# Design review: a nanobody against a MoaD/ThiS family protein

The target was a MoaD/ThiS family protein from Bacteroidota.

Target sequence: MSVSVHYHGILADIAHRFSETYEVVSSTENLLQQLYEKYPEAKKYVFRIALNNCMISDNSKVSDGDTIDLIPPFPGG

Starting nanobody, numbered sequentially along the chain: QVQLVESGGGLVQVGGSLRLSCVVSGSTFSGAWVGWYRQAPGKRREMVADILPDGKAFYAGSVKGRFTISRDNAKKTSYLQMNNVKPEDTGVYYCRLYNYGDYWGQGTQVTVSS

Modelled complex:
Amino acid sequence: MSVSVHYHGILADIAHRFSETYEVVSSTENLLQQLYEKYPEAKKYVFRIALNNCMISDNSKVSDGDTIDLIPPFPGG
Amino acid sequence: QVQLVESGGGLVQVGGSLRLSCVVSGSTFSGAWVGWYRQAPGKRREMVADILPDGKAFYAGSVKGRFTISRDNAKKTSYLQMNNVKPEDTGVYYCRLYNYGDYWGQGTQVTVSS
Repeated sequence: MSVSVHYHGILADIAHRFSETYEVVSSTENLLQQLYEKYPEAKKYVFRIALNNCMISDNSKVSDGDTIDLIPPFPGG
Repeated sequence: QVQLVESGGGLVQVGGSLRLSCVVSGSTFSGAWVGWYRQAPGKRREMVADILPDGKAFYAGSVKGRFTISRDNAKKTSYLQMNNVKPEDTGVYYCRLYNYGDYWGQGTQVTVSS
């Protein structure tokens, strides 16, 4: 299973990259848990989640080949 | 001072198309986030689409595949192309500019007739 995660604004600075692949992601909530384990500083920030370019507000299923964008409410610069 | 002027609203038949425009003055545009929101009577204002400075676009699930947001940095303008419109698309459409400040236009009415 391969999920592309794209980091925007300050999140790209925290991760030191614009994107990376996660191999086992069952849901957007599960992705957030993995994100916070890998990048604890991300917990300081509020951000929005897009699943395949669709903004979501609830926990959503994630499938192989999905793209997730993590988007802060303010441009990170 | 920053001004956002929406245009292109009006009456459109179910299944039809309409293009909205948002012209921005008094602010830097090319580095700004641009969004389109809508509000139907008795409902909360909801996100329709966002476009980032690099041109990457994001959509509400209810409009994905039917609407397209775009920007022309040279004209300081964002467009919302509305295709295959439905009665639930009726509402006032607002442009939002987000940079060092958070700015809203006055809105343009879209009415979808059955």

All structures and outcomes described here were computed, and none was measured.

## 1. Asp102Phe

The binder's Asp102, in CDR3, had no consistent contact with the target. With phenylalanine there, computed binding went down. The variant could not be placed reliably, leaving no contacts to explain the loss, and the starting sequence remained the working design.

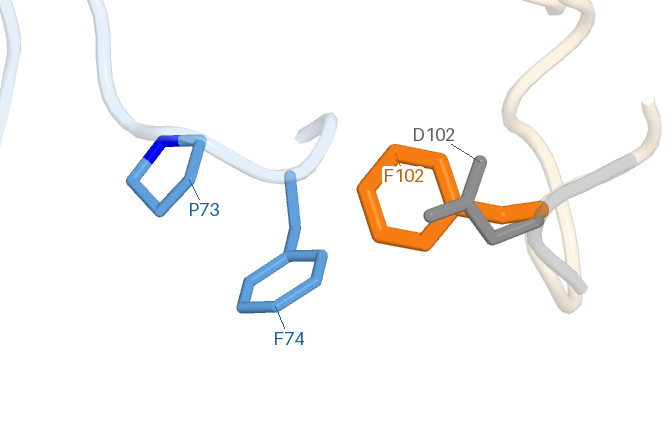
Asp102Phe beside target Pro73 and Phe74, with the old side chain gray, the new one orange and target residues blue. Here and below, any dashes link polar atoms that lie close in one sampled model; the description keeps to bonds found in a majority of the models.

## 2. Phe58Leu

Phe58, in CDR2, lay against target Ala50, Asn53, Met55, Asp69 and Ile71. Leucine brought a large predicted loss and was dropped. No dependable binding mode emerged; leucine is also hydrophobic, but probably could not cover this patch as a broad, flat ring did.

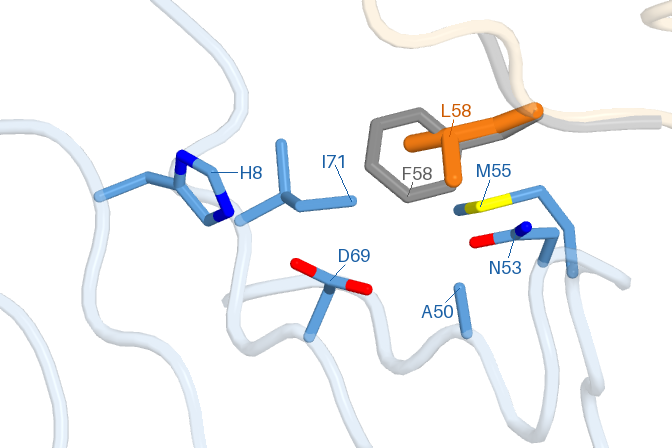
Phe58Leu among target Ala50, Asn53, Met55, Asp69 and Ile71.

## 3. Tyr98Ala

Tyr98, in CDR3, rested on target Phe74 and Pro75. Cutting it back to alanine made the modelled interaction much stronger, and this became the working design. Ala98 still touched Phe74, while the binder's Trp33 gained contacts with target His8, Gly9 and Pro73. The bulky tyrosine may have kept the neighbouring surfaces from settling together.

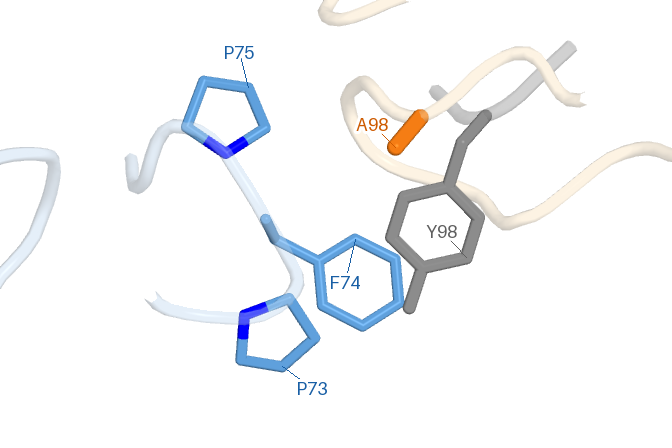
Tyr98Ala with target Pro73, Phe74 and Pro75.

## 4. Asp50Lys/Lys56Gln

Both CDR2 residues formed salt bridges, Asp50 with target Arg48 and Lys56 with target Asp69. Predicted binding was sharply reduced, and the pair was discarded. The complex was too uncertain to read. Placing a positive charge near Arg48 and removing the one facing Asp69 could each have hurt, but their effects were not separated.

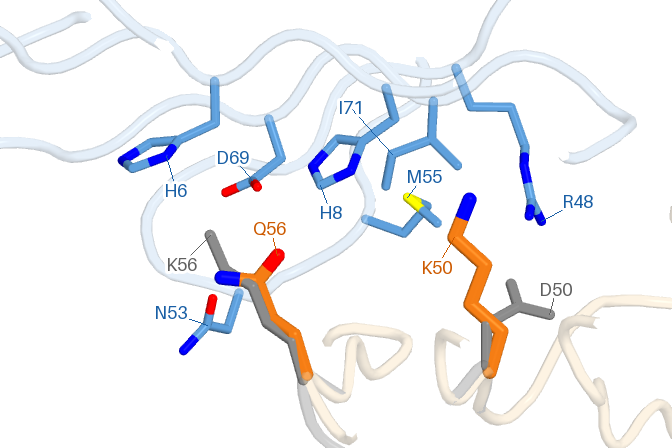
Asp50Lys/Lys56Gln overlaid on the earlier design's pose, with target residues including Arg48 and Asp69.

## 5. Asp102Phe

In the working design carrying Ala98, Asp102 touched target Phe74. This time phenylalanine left predicted binding essentially unchanged and was not kept. Phe102 reached both Pro73 and Phe74, but the binder's Arg96 lost its hydrogen bond to the Pro73 backbone, so the two effects may have cancelled.

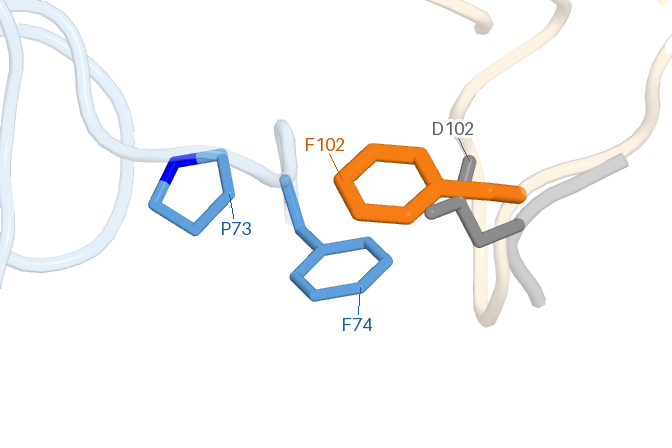
Asp102Phe next to target Pro73 and Phe74.

## 6. Thr28Asp

Thr28, in CDR1, made no lasting contact with the target. Computed binding held about level with aspartate, and threonine stayed. Asp28 found no partner either, suggesting that the position lay too far from the interface to matter.

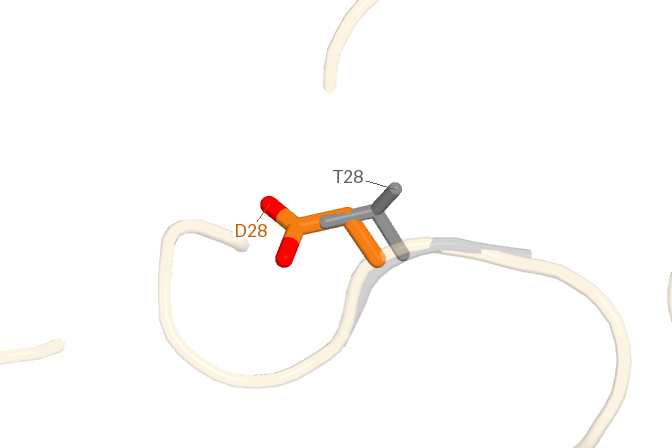
Thr28Asp, with no target residue near enough to be drawn.

## 7. Gly31Asp/Gly101Asp

Gly31 in CDR1 only grazed target Pro75, as Gly101 in CDR3 did target Phe74. The aspartates produced no clear predicted gain or loss and were not carried forward. Both contacts remained marginal, so the new charges probably pointed into solvent.

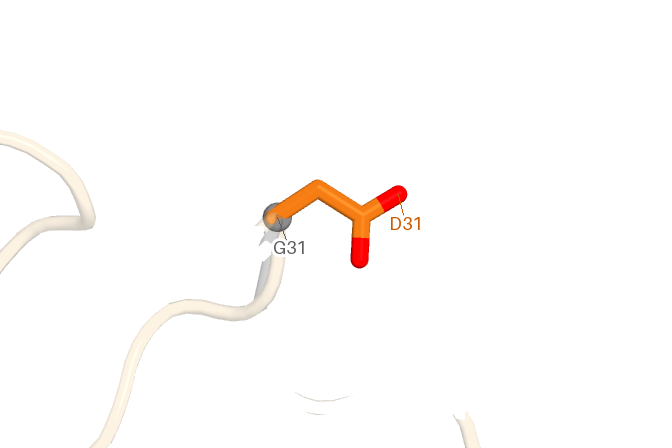
Gly31Asp, with no target residue within drawing distance.

## 8. Asp50Asn

The binder's Asp50 was paired with target Arg48, and asparagine offered a similar shape without the charge. The modelled interaction became far weaker, so aspartate was retained. Although there was no trustworthy structure to inspect, such a loss from so modest a change suggested that the negative charge itself mattered.

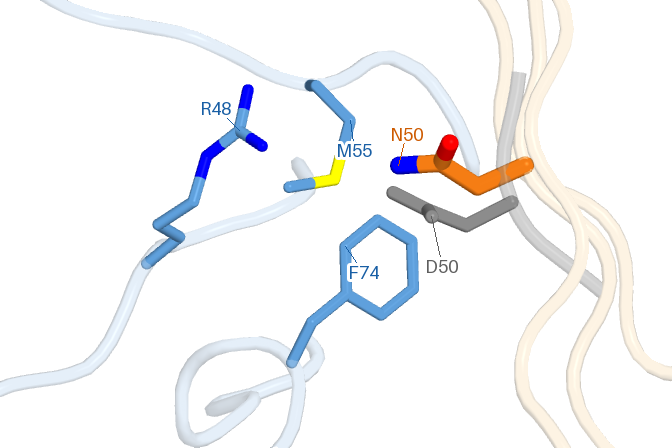
Asp50Asn with target Arg48, Met55 and Phe74.

## 9. Phe58Leu

Leucine was tried again, now alongside Ala98, with Phe58 still covering the target patch around Met55 and Ile71. Computed binding fell steeply, and the change was rejected. Again the binder had no well-defined placement, which implied that the improvement in CDR3 had not relieved the need for this ring.

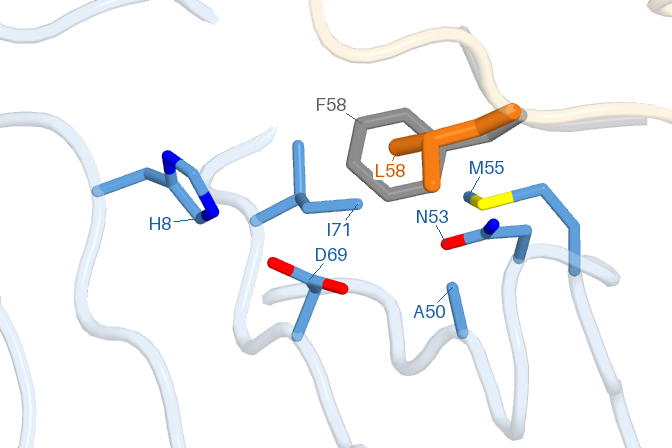
Phe58Leu facing target Ala50, Asn53, Met55, Asp69 and Ile71.

## 10. Asp50Phe

This change exchanged the binder's salt-bridge partner for target Arg48 for an aromatic ring. The result was a predicted loss, and the working design stood. Phe50 lay against target Met55 and Ile71. Elsewhere, binder Ala57 and Lys64 gained contacts with target Asn53, and binder Arg96 with target Phe74, while binder Trp33 lost target His8, Gly9 and Pro73. The new contacts apparently repaid only part of what was given up.

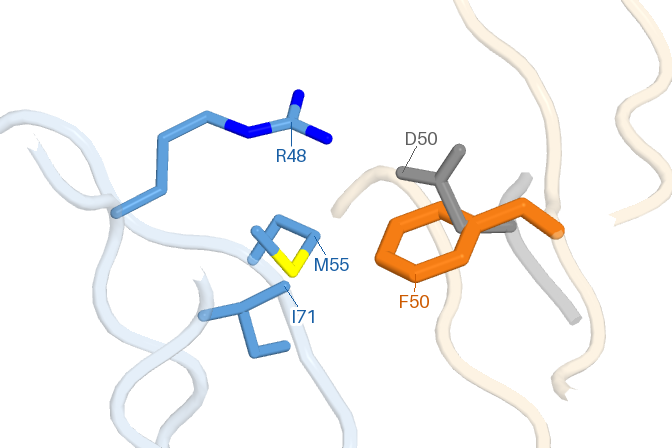
Asp50Phe with target Arg48, Met55 and Ile71.

## 11. Asp50Tyr

Asp50, still bridged to target Arg48, was next replaced by tyrosine. Predicted binding was greatly reduced, and the variant was set aside. Tyr50 also met target Met55 and Ile71, but the binder's Tyr37 lost its hydrogen bond to Arg48. Binder Arg96 no longer sat near that like charge, though any relief was evidently insufficient. The longer side chain may have disturbed Arg48 as well as leaving it unpaired.

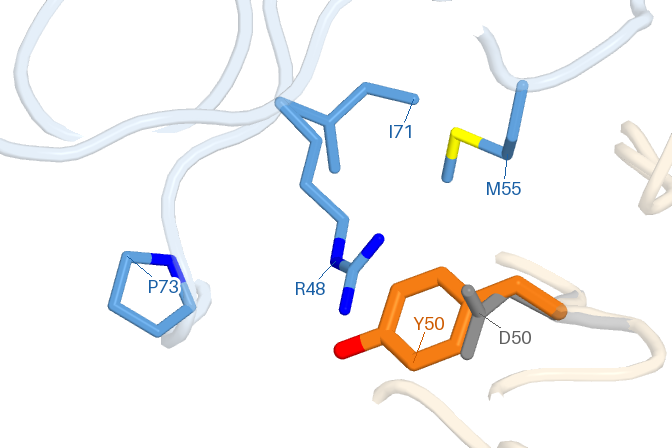
Asp50Tyr with target Arg48, Met55, Ile71 and Pro73.

## 12. Trp33Phe/Gly101Ser

Trp33, in CDR1, spanned target His8, Gly9 and the stretch from Ile71 to Pro75, while Gly101 brushed target Phe74. Computed binding went up, and both changes entered the working design. Phe33 kept Ile71, Pro73, Phe74 and Pro75, Ser101 stayed peripheral, and binder Lys56 added packing against target Asp69. The smaller ring may have fitted the hydrophobic loop better, but neither change was tested alone.

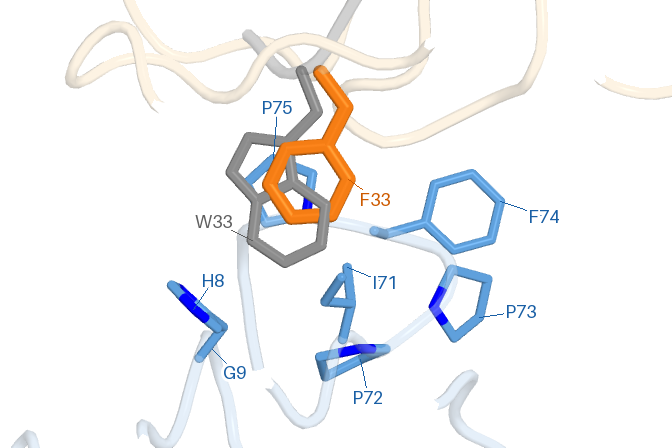
Trp33Phe with target His8, Gly9 and Ile71 through Pro75.

## 13. Asp102Phe

With Phe33 and Ser101 in place, Asp102 still leaned on target Phe74. Here phenylalanine gave a predicted gain and was adopted. It contacted Pro73 and Phe74, nonpolar rings that suit an aromatic partner, at the cost of binder Arg96's hydrogen bond to the Pro73 backbone. Step 5 showed the same exchange, so these contacts did not explain the different outcome; the changes from step 12 presumably altered the fit.

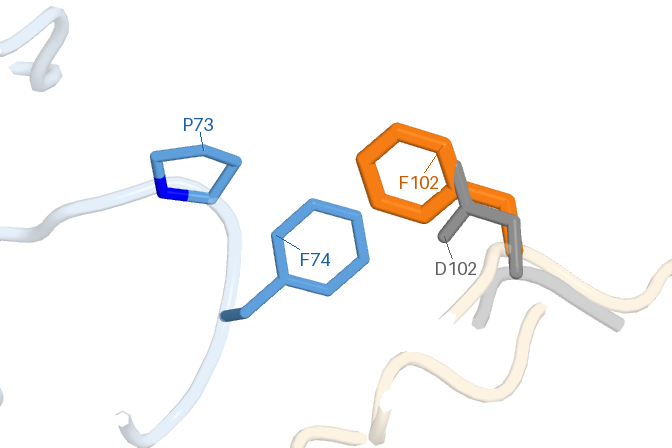
Asp102Phe alongside target Pro73 and Phe74.

## 14. Phe33Pro/Phe58Glu

Phe33 covered target Ile71 and Pro73 through Pro75, and Phe58 covered the adjoining patch, including target Met55 and Asp69. Replacing both weakened the modelled interaction severely, and neither change survived. No reliable complex was obtained. Likely causes included lost aromatic packing, backbone strain from proline and repulsion between glutamate and Asp69.

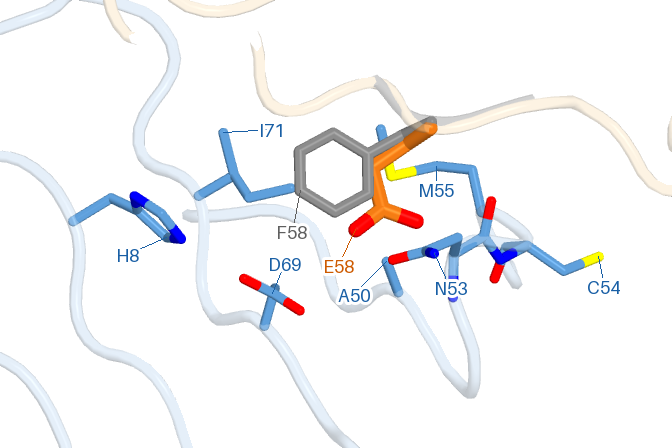
Phe58Glu overlaid on the earlier design's pose, near target Asn53, Met55, Asp69 and Ile71.

## 15. Lys56Tyr/Ser101Phe

Lys56 lay along target Asp69 and formed a salt bridge with it, whereas Ser101 scarcely reached target Phe74. A large predicted loss followed, leaving the working design as it was. The binder's position was uncertain. Losing the salt bridge was a plausible cause, although crowding by Phe101 could not be excluded.

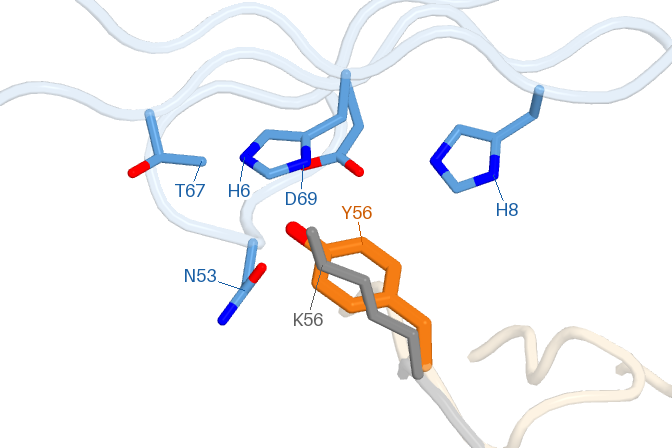
Lys56Tyr overlaid on the earlier design's pose, near target His6, His8, Asn53, Thr67 and Asp69.

## 16. Ala98Glu

The small side chain of Ala98 sat against target Phe74. With glutamate, computed binding dropped markedly, and alanine was kept. Glu98 touched Pro73 and Phe74, while the binder's Phe102 lost both. As with the original tyrosine, a larger residue seemed to obstruct its neighbours, here also bringing charge to a nonpolar surface.

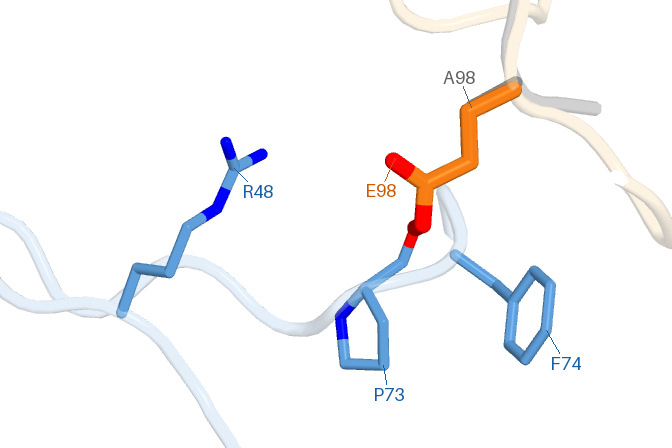
Ala98Glu with target Arg48, Pro73 and Phe74.

## The final design

The best design came from step 13 and carried Trp33Phe/Tyr98Ala/Gly101Ser/Asp102Phe. Its predicted binding was much improved over the start, and its interface was modelled with confidence.

Final sequence: QVQLVESGGGLVQVGGSLRLSCVVSGSTFSGAFVGWYRQAPGKRREMVADILPDGKAFYAGSVKGRFTISRDNAKKTSYLQMNNVKPEDTGVYYCRLANYSFYWGQGTQVTVSS

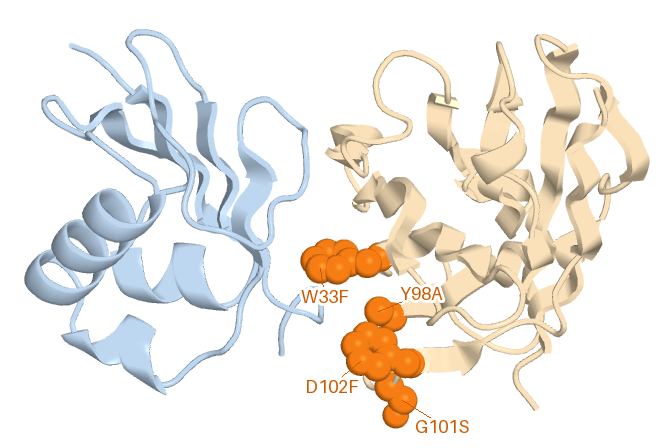
The whole final complex, with the target pale blue, the binder pale orange and side chains that differ from the start as orange spheres.

## What this target wants from a binder

The predictions favored keeping the CDR2 core. Binder position 50 needed a negative charge opposite target Arg48, since every replacement of aspartate fared worse, and position 58 preferred phenylalanine over the patch around target Met55 and Ile71. Lys56 opposite target Asp69 also looked worth preserving, although it was only changed in pairs. Binder Tyr37, Met47, Leu52, Tyr59 and Lys64 supplied supporting contacts but were never varied.

Against the target's Pro73–Phe74–Pro75 loop, the predictions favored a small residue at binder position 98 with aromatic rings at 33 and 102. Phe102 depended on its surroundings, improving computed binding only once Ala98, Phe33 and Ser101 were all present. Acidic side chains at the peripheral positions 28, 31 and 101 offered no predicted benefit. The changes to avoid were removing the charge at 50, giving up the ring at 58, and placing a bulky or acidic side chain at 98.